User: An aromatic side chain stands out at this site, a phenylalanine on one of the target's helices. The target is a death domain-containing protein from Flavobacteriales, and the starting design is an 83-residue minibinder.

Target: MKKLKLFYVVILASLLSISCESIKTAAFDQYSYQKATEIKVESNHLIENATNPYGNYETEVEELLSDLDKIIEYEKNKPYNDVSLQLWQILSDDERNLLAGFLKRWKEKGQMSEVFVSEAKSQVMEAIDLIIQYEANKNKQSKEQLISLINNY

Starting binder: GDEPLDAEGRRYYKRKFRKLEDKVFDITSDPGLDPDDKRELLRLHRALKAAVFAPDATAREADRRFGAVRALYNMMKAEQDRQ

Predicted starting complex, target first:
Amino acid sequence: MKKLKLFYVVILASLLSISCESIKTAAFDQYSYQKATEIKVESNHLIENATNPYGNYETEVEELLSDLDKIIEYEKNKPYNDVSLQLWQILSDDERNLLAGFLKRWKEKGQMSEVFVSEAKSQVMEAIDLIIQYEANKNKQSKEQLISLINNY
Amino acid sequence: GDEPLDAEGRRYYKRKFRKLEDKVFDITSDPGLDPDDKRELLRLHRALKAAVFAPDATAREADRRFGAVRALYNMMKAEQDRQ
């Protein structure tokens, strides 16, 4: 009976299909996760201190902007990574009203109001937290939350 | 009016929102203005964002929310210019 060979082909094709689904999701990346958590802490520190003169923090701001350039360059070179990359690019774009845009306003004005600092912190921390959730979980739900936020920016 | 916006309408209101957002963030960053006015303007701005980006966004609700933000912004801008 020749049905046994067809049965093995169907089973093998089924196994390949399962493997293909796992390949579609990016694997956990220790560097991406760790760097996102570091950038969160550094960003929070700088935003909270923007009620103080910018000149006191110029070196730390330059270091944060360099870290954003580095994570963007790192994420560019990974497959299946366009969602994290896009949000890092939005955060780093000083013509967008998120992290780099906030730092540019601080530099231009010299000092920021407490009320605006509180609002900016809320928005920037939300964005970075979604990146961290995606890097930690690498699942459809966290990816869709990132996409939704990107569409709002 | 009361009908959900189509794709072109959504692009129009999102672009309009981005331009107003820049003004809102610029004026609320000014430490010389009344903190209560800044808080209210940011609250109205968040309500406008919710209306513009809602899945069932309408021109009527978006226009109503734009009016509220613009009215307070204009009063705060006049105060800023007087200082």

How do they meet?

Expert: All structures and binding effects here are computed, not measured, and may be mistaken. That phenylalanine is the target's Phe116, and the binder's first helix lies against it through Phe25 and Ser29. The second helix covers the target's Val115 and Glu119 and reaches its Asn152. Each round compares a mutated binder with the parent, the best design so far.

User: Is Arg18→His/Pro35→Ala/Arg39→Ala a gain-of-affinity combination?

Expert: No, predicted affinity falls sharply, and no reliable complex emerges. In the parent, Arg18 on helix 1 hydrogen-bonds to the backbone of the target's Asn152 and rests against its Tyr153. On helix 2, Arg39 leans on the target's Val115 and Pro35 grazes it. Shortening both arginines may forfeit their contacts, but no mutation can be singled out.

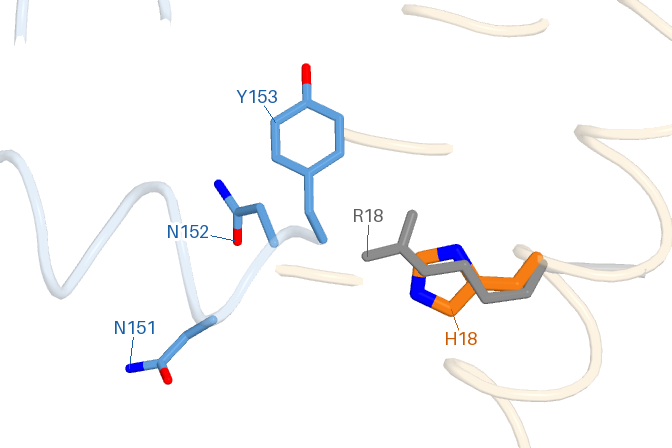
Arg18→His overlaid on the parent's pose near the target's Asn151, Asn152 and Tyr153, with the old side chain gray, the new one orange and target residues blue. In every panel, a dashed line is a polar contact in that particular model; the text counts only contacts that most of the models share.

User: Is binding preserved, improved or reduced following Leu42→Phe?

Expert: Greatly improved, by prediction. Leu42, on helix 2, touches the target's Val115 and Glu119. Phenylalanine keeps both and reaches the target's Phe116, plausibly burying more nonpolar surface. The binder's Thr28 also meets that ring, and its Lys38 gains a hydrogen bond to the target's Ser113, although helix 1 loses its backbone bonds there. This becomes the parent.

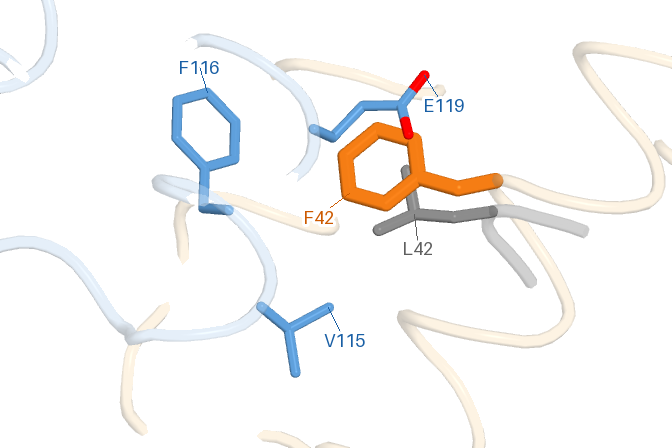
Leu42→Phe beside the target's Val115, Phe116 and Glu119.

User: Should Arg18→Tyr/Pro35→Leu/Phe42→Tyr go into affinity maturation?

Expert: No, it seems to undermine binding badly, leaving no dependable model of the complex. The parent's Arg18 now hydrogen-bonds to the backbone of the target's Tyr153. Losing that bond could be costly, as could bringing a hydroxyl to the nonpolar contact at position 42, but these effects are not separated.

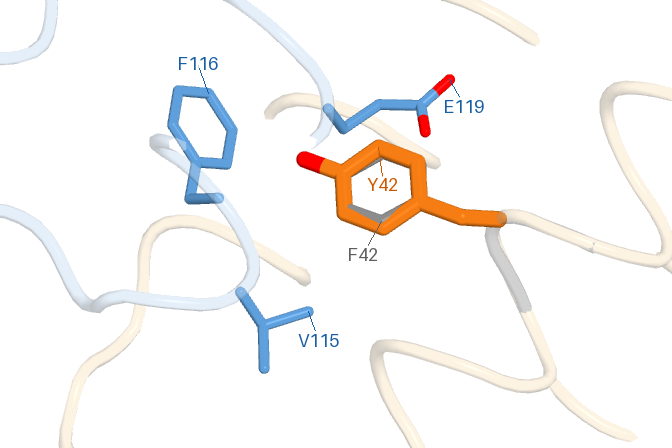
Phe42→Tyr overlaid on the parent's pose, with the target's Val115, Phe116 and Glu119.

User: Does Arg18→Phe/Pro35→Leu/Phe42→Lys leave affinity intact?

Expert: No, computed affinity drops steeply, and the binder finds no convincing placement. Lysine might pair with the target's Glu119, but it would also put a charge beside Val115 and Phe116. The binder again loses the hydrogen-bonding side chain of Arg18, so the cause is uncertain.

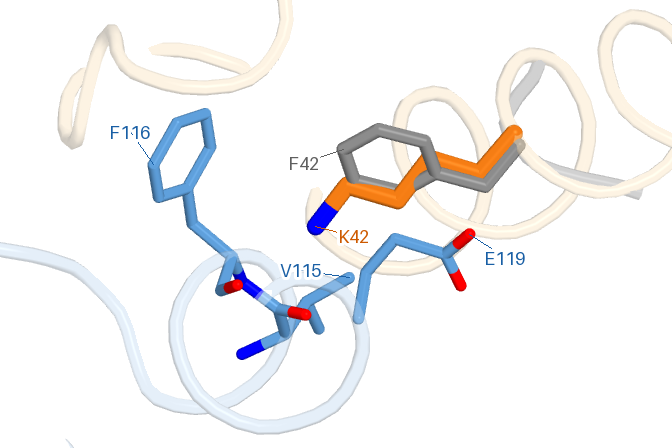
Phe42→Lys superimposed on the parent's pose near the target's Val115, Phe116 and Glu119.

User: Suppose someone swaps in Glu21→Ala/Phe42→Tyr/Lys49→Tyr. Is that an upgrade?

Expert: No, a large predicted downgrade, with no trustworthy complex. In the parent, Glu21 on helix 1 only brushes the target's Asn97, while Lys49 on helix 2 lies against its Asn152. The new tyrosines may crowd the face of helix 2, though neither is tested alone.

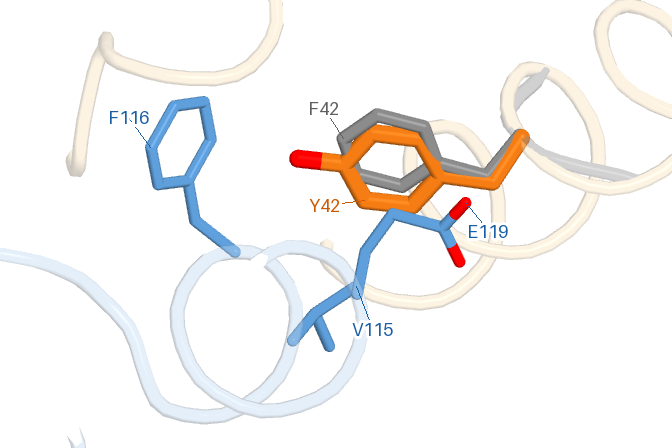
Phe42→Tyr placed on the parent's pose beside the target's Val115, Phe116 and Glu119.

User: Could Phe53→Leu strengthen binding?

Expert: No, predicted binding stays about level. At this end of helix 2, leucine rests on the target's Asn152 as phenylalanine does, although the binder's Lys49 slips off that residue. An aromatic ring appears unnecessary here. The parent keeps Phe53.

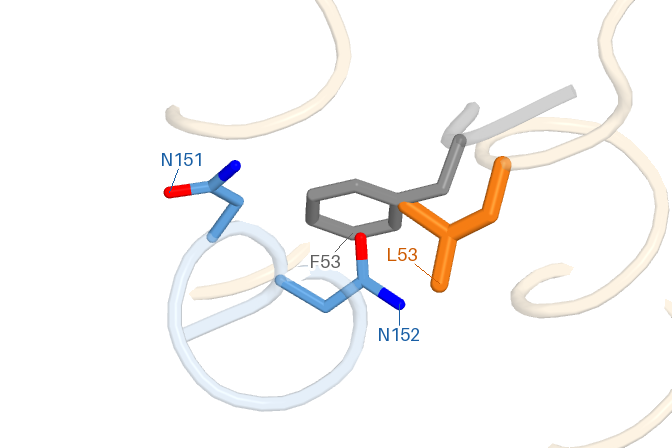
Phe53→Leu next to the target's Asn151 and Asn152.

User: Is Phe53→Tyr a gain-of-affinity mutation?

Expert: No, modelled affinity is essentially unchanged. Tyrosine extends the contact to the target's Asn151 and hydrogen-bonds to the backbone of Asn152, while the binder's Lys49 gains a bond to the target's Tyr153. Such bonds may merely replace ones to water. The mutation is not carried forward.

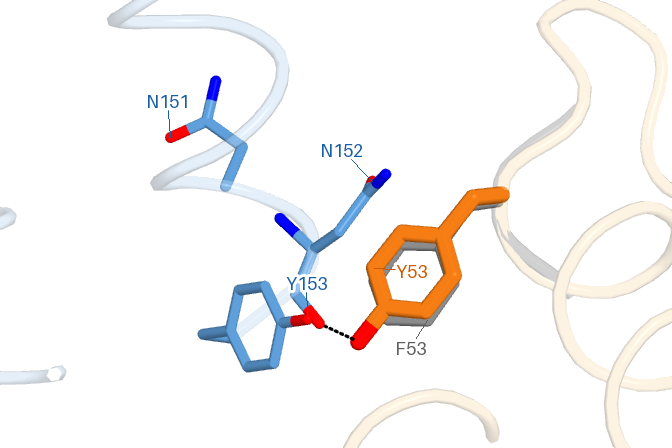
Phe53→Tyr with the target's Asn151, Asn152 and Tyr153.

User: Does Ser29→Glu preserve, improve or reduce binding?

Expert: It is predicted to reduce it. Ser29, on helix 1, nestles against the target's Lys109 and Phe116. Glutamate adds salt bridges to the target's Arg105 and Lys109, but the binder's Thr28 leaves Phe116 and its Lys38 loses the bond to Ser113. The longer side chain may disturb a close fit by more than the charge pairing repays.

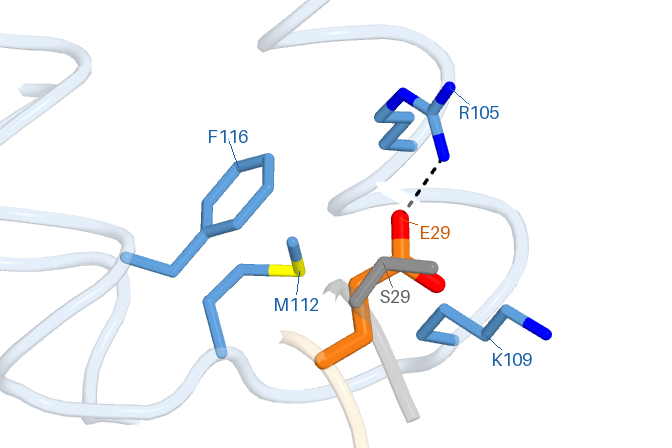
Ser29→Glu among the target's Arg105, Lys109, Met112 and Phe116.

User: Is Glu21→Asn/Phe42→Tyr/Lys49→Tyr worth taking forward?

Expert: No, expected binding is far weaker, with no settled placement. Asparagine at position 21, near the target's Asn97, fares no better than alanine does alongside the same tyrosines. That casts suspicion on the tyrosines, although both variants also give up the binder's Glu21.

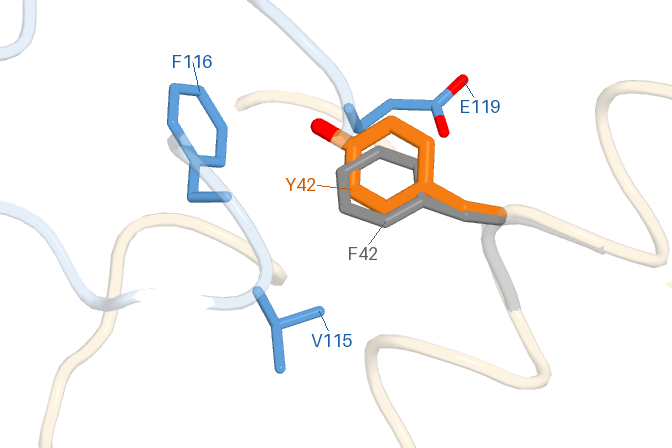
Phe42→Tyr laid over the parent's pose near the target's Val115, Phe116 and Glu119.

User: Does affinity stay intact with Phe42→Val?

Expert: No, predicted affinity collapses, and this mutation alone leaves no reliable complex. Valine is nonpolar but short and branched near the backbone, so it probably cannot span the target's Val115, Phe116 and Glu119 as phenylalanine does. It is also less favorable in a helix.

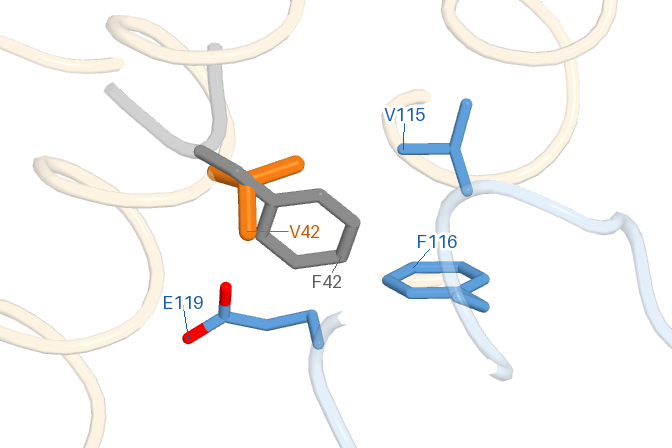
Phe42→Val facing the target's Val115, Phe116 and Glu119.

User: Would swapping in Phe25→Tyr/Asp26→Ala/Lys49→Asn be an upgrade?

Expert: No, a severe downgrade in the predictions, without a credible bound arrangement. The parent's Phe25 sits against the target's Asn97 and Phe116, Asp26 forms a salt bridge with its Arg105, and Lys49 touches its Asn152. Alanine cannot keep that bridge, which is one possible cause, but the mutations are not tested separately.

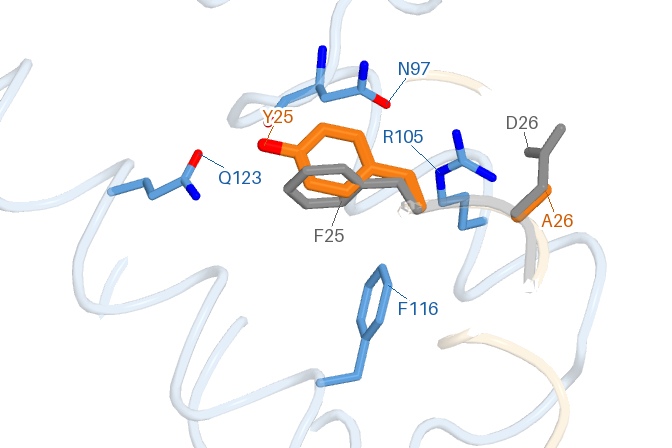
Phe25→Tyr and Asp26→Ala overlaid on the parent's pose, with the target's Asn97, Arg105, Phe116 and Gln123.

User: Could Phe42→Trp boost binding?

Expert: No, it likely weakens binding greatly. In the model, tryptophan keeps the target's Glu119 but loses Val115 and Phe116, and the binder's Thr28 also comes off Phe116. The larger ring seems unable to settle into the space, so with valine this suggests a narrow size range.

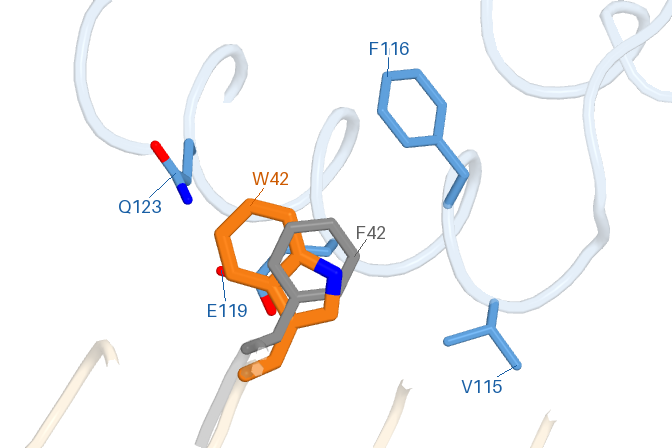
Phe42→Trp near the target's Val115, Phe116, Glu119 and Gln123.

User: Is Asp22→Tyr a gain for affinity?

Expert: No, computed affinity is much lower. Asp22, on helix 1, hydrogen-bonds to the target's Asn97, whereas tyrosine only skims Glu95, Asn97 and Arg105. The binder's Thr28 and Lys49 lose contacts too. A short, acidic hydrogen-bond acceptor apparently suits this polar spot better than a bulky ring.

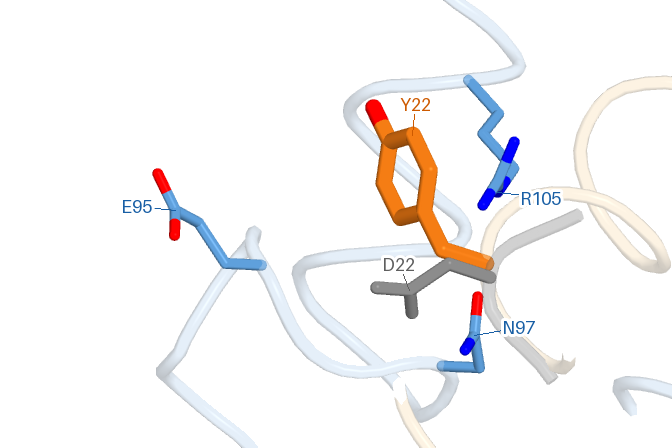
Asp22→Tyr beside the target's Glu95, Asn97 and Arg105.

User: Is binding preserved, improved or reduced after Phe25→Glu/Arg39→Val/Phe53→Asn?

Expert: Heavily reduced, by prediction, with no dependable complex. Glutamate replaces the ring lying on the target's Phe116 with a charge, while the other mutations shorten side chains touching its Val115 and Asn152. Lost packing is a reasonable explanation, though each mutation's share is unknown.

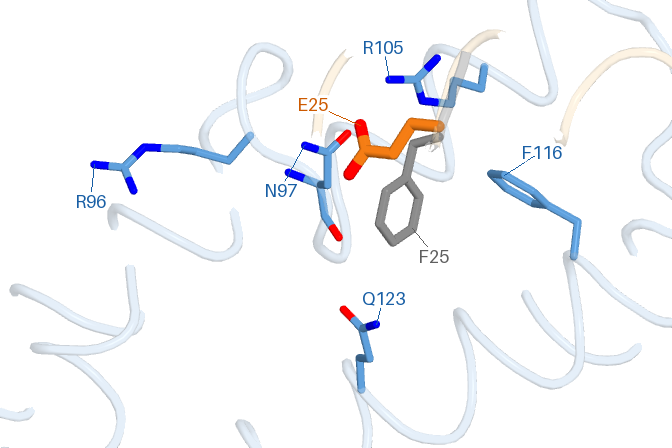
Phe25→Glu superimposed on the parent's pose among the target's Arg96, Asn97, Arg105, Phe116 and Gln123.

User: Should Arg46→Thr/Lys49→Phe/Phe53→His be adopted?

Expert: No, it seems to damage binding severely, and the predictions give no firm placement. Threonine cannot reproduce the salt bridge from Arg46, on helix 2, to the target's Glu119. Both binder side chains resting on the target's Asn152 change as well, so the bridge is only one suspect.

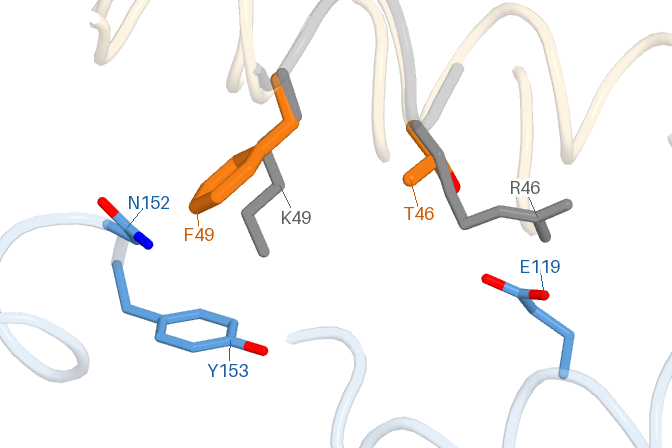
Lys49→Phe and Arg46→Thr overlaid on the parent's pose near the target's Glu119, Asn152 and Tyr153.

User: Does Arg70→Glu leave affinity as it is?

Expert: No, predicted affinity actually increases. Position 70 is on helix 3, and neither side chain makes lasting contact with the target. Elsewhere, the binder's Glu21 gains a hydrogen bond to the target's Asn97, and Thr28 trades its contact with Phe116 for a backbone bond to Ser113, which Lys38 stops hydrogen-bonding to. The contacts do not explain how this distant charge reversal helps. It joins Phe42 in the new parent.

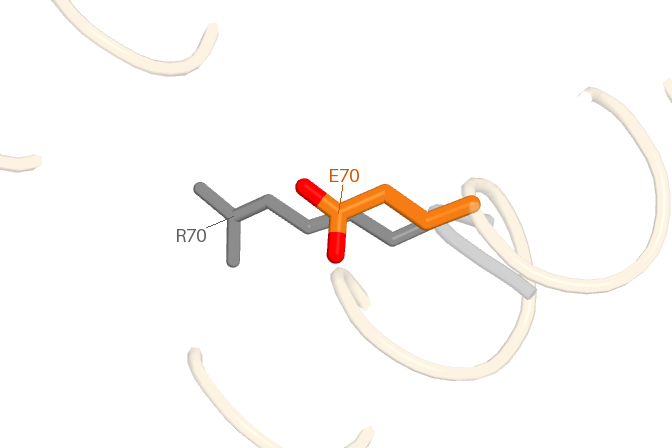
Arg70→Glu, with no target residue near enough to draw.

User: Suppose Asp26→Trp/Lys38→Val/Arg39→Leu goes in. Is that an upgrade?

Expert: No, a large modelled downgrade. Tryptophan spreads across the target's Arg105, Glu108 and Lys109, with a backbone hydrogen bond to Lys109, but the salt bridge to Arg105 is gone. Valine and leucine both keep contact with the target's Val115, while position 38 loses Ser113. The added nonpolar surface may not repay the polar losses, though no mutation is isolated.

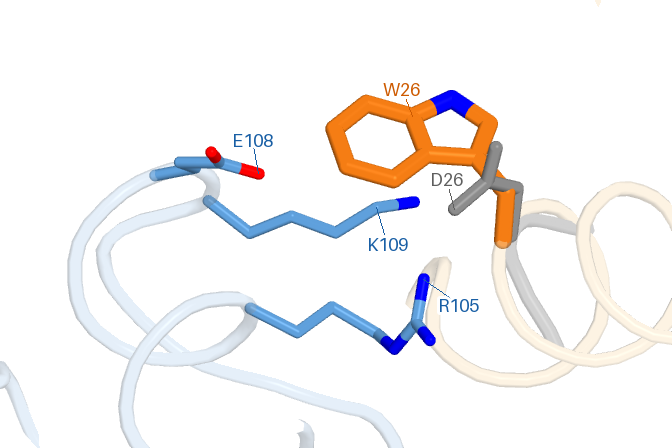
Asp26→Trp against the target's Arg105, Glu108 and Lys109.

User: Could Phe25→Tyr/Lys38→Ser/Phe42→Leu boost binding?

Expert: Yes, it is predicted to. Tyr25 keeps the target's Asn97 and Phe116, leaves Arg105 and adds a hydrogen bond to Gln123. Ser38 retains only the target's Val115, and Leu42 holds Val115 and Glu119 without reaching Phe116. The binder's Pro31 also meets the target's Met112, and Arg18 moves away from the like-charged Arg96 to bond with Asn152's backbone.

The new bond from Tyr25 may help, but the credit belongs to the set, which becomes the parent. Since phenylalanine beats leucine earlier, the choice at position 42 may depend on its neighbors.

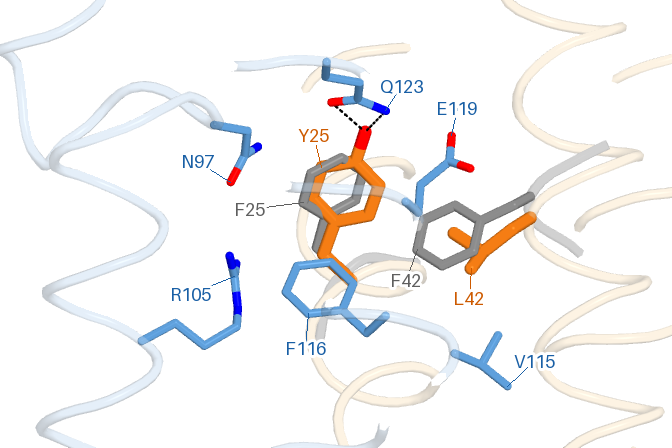
Phe25→Tyr and Phe42→Leu with the target's Asn97, Arg105, Val115, Phe116, Glu119 and Gln123.

User: Is Glu21→Asp/Leu42→Arg/Phe53→Asp a gain-of-affinity combination?

Expert: No, expected affinity plunges, and no reliable complex is found. Asp21 may be too short to keep the hydrogen bond to the target's Asn97. The other mutations put charges where nonpolar side chains meet the target's Val115 and its Asn151 and Asn152. Any of these could contribute.

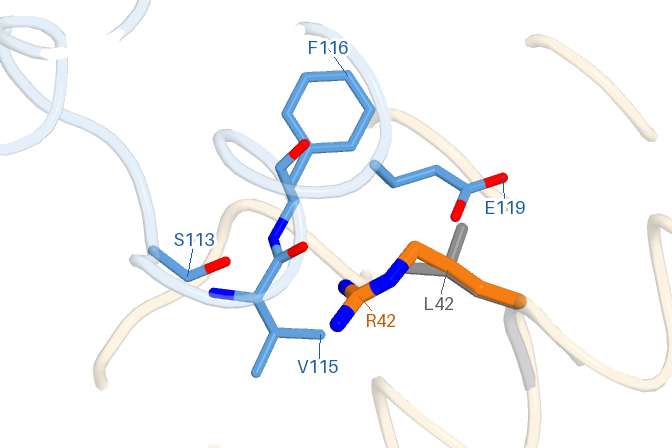
Leu42→Arg overlaid on the parent's pose near the target's Ser113, Val115, Phe116 and Glu119.

User: Which design comes out best overall?

Expert: The one carrying Phe25→Tyr/Lys38→Ser/Arg70→Glu, with position 42 back at leucine. Its interface is confidently modelled, and its predicted binding is far better than the starting design's.

Final binder: GDEPLDAEGRRYYKRKFRKLEDKVYDITSDPGLDPDDSRELLRLHRALKAAVFAPDATAREADRRFGAVEALYNMMKAEQDRQ

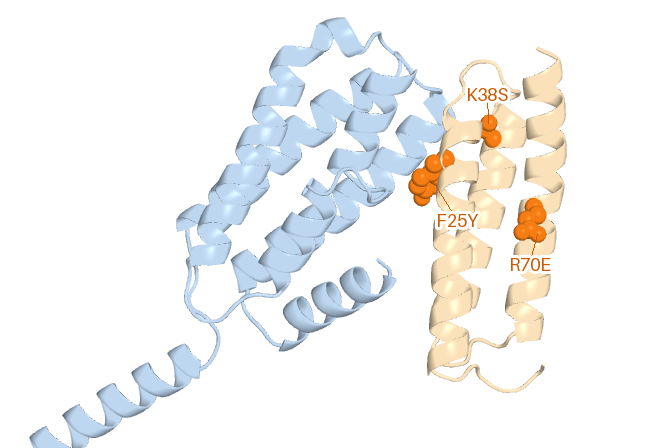
The whole final complex, with the target pale blue, the binder pale orange and side chains that differ from the start as orange spheres.

User: What does this target want from a binder?

Expert: The predictions favor nonpolar cover over the target's Val115 and Phe116, from an aromatic ring at binder position 25 and phenylalanine or leucine at 42. The best design pairs Leu42 with Ser38 and Tyr25, which also reaches the target's Gln123. A small Ser29 fits closely and bonds through its backbone to the target's Ser113.

Around that center, they favor keeping polar partners: Glu21 and Asp22 for the target's Asn97, Asp26 for its Arg105, Arg46 for its Glu119 and Arg18 for the backbone near its Asn152. Of these, only Asp22 is tested alone. Position 53 accepts phenylalanine, leucine or tyrosine, and glutamate helps at 70 for unclear reasons.

They disfavor valine or tryptophan at 42, tyrosine at 22 and glutamate at 29. Tyrosine or a charge at 42 also fares poorly, though only in combinations. Extra hydrogen bonds or salt bridges do not by themselves ensure stronger predicted binding.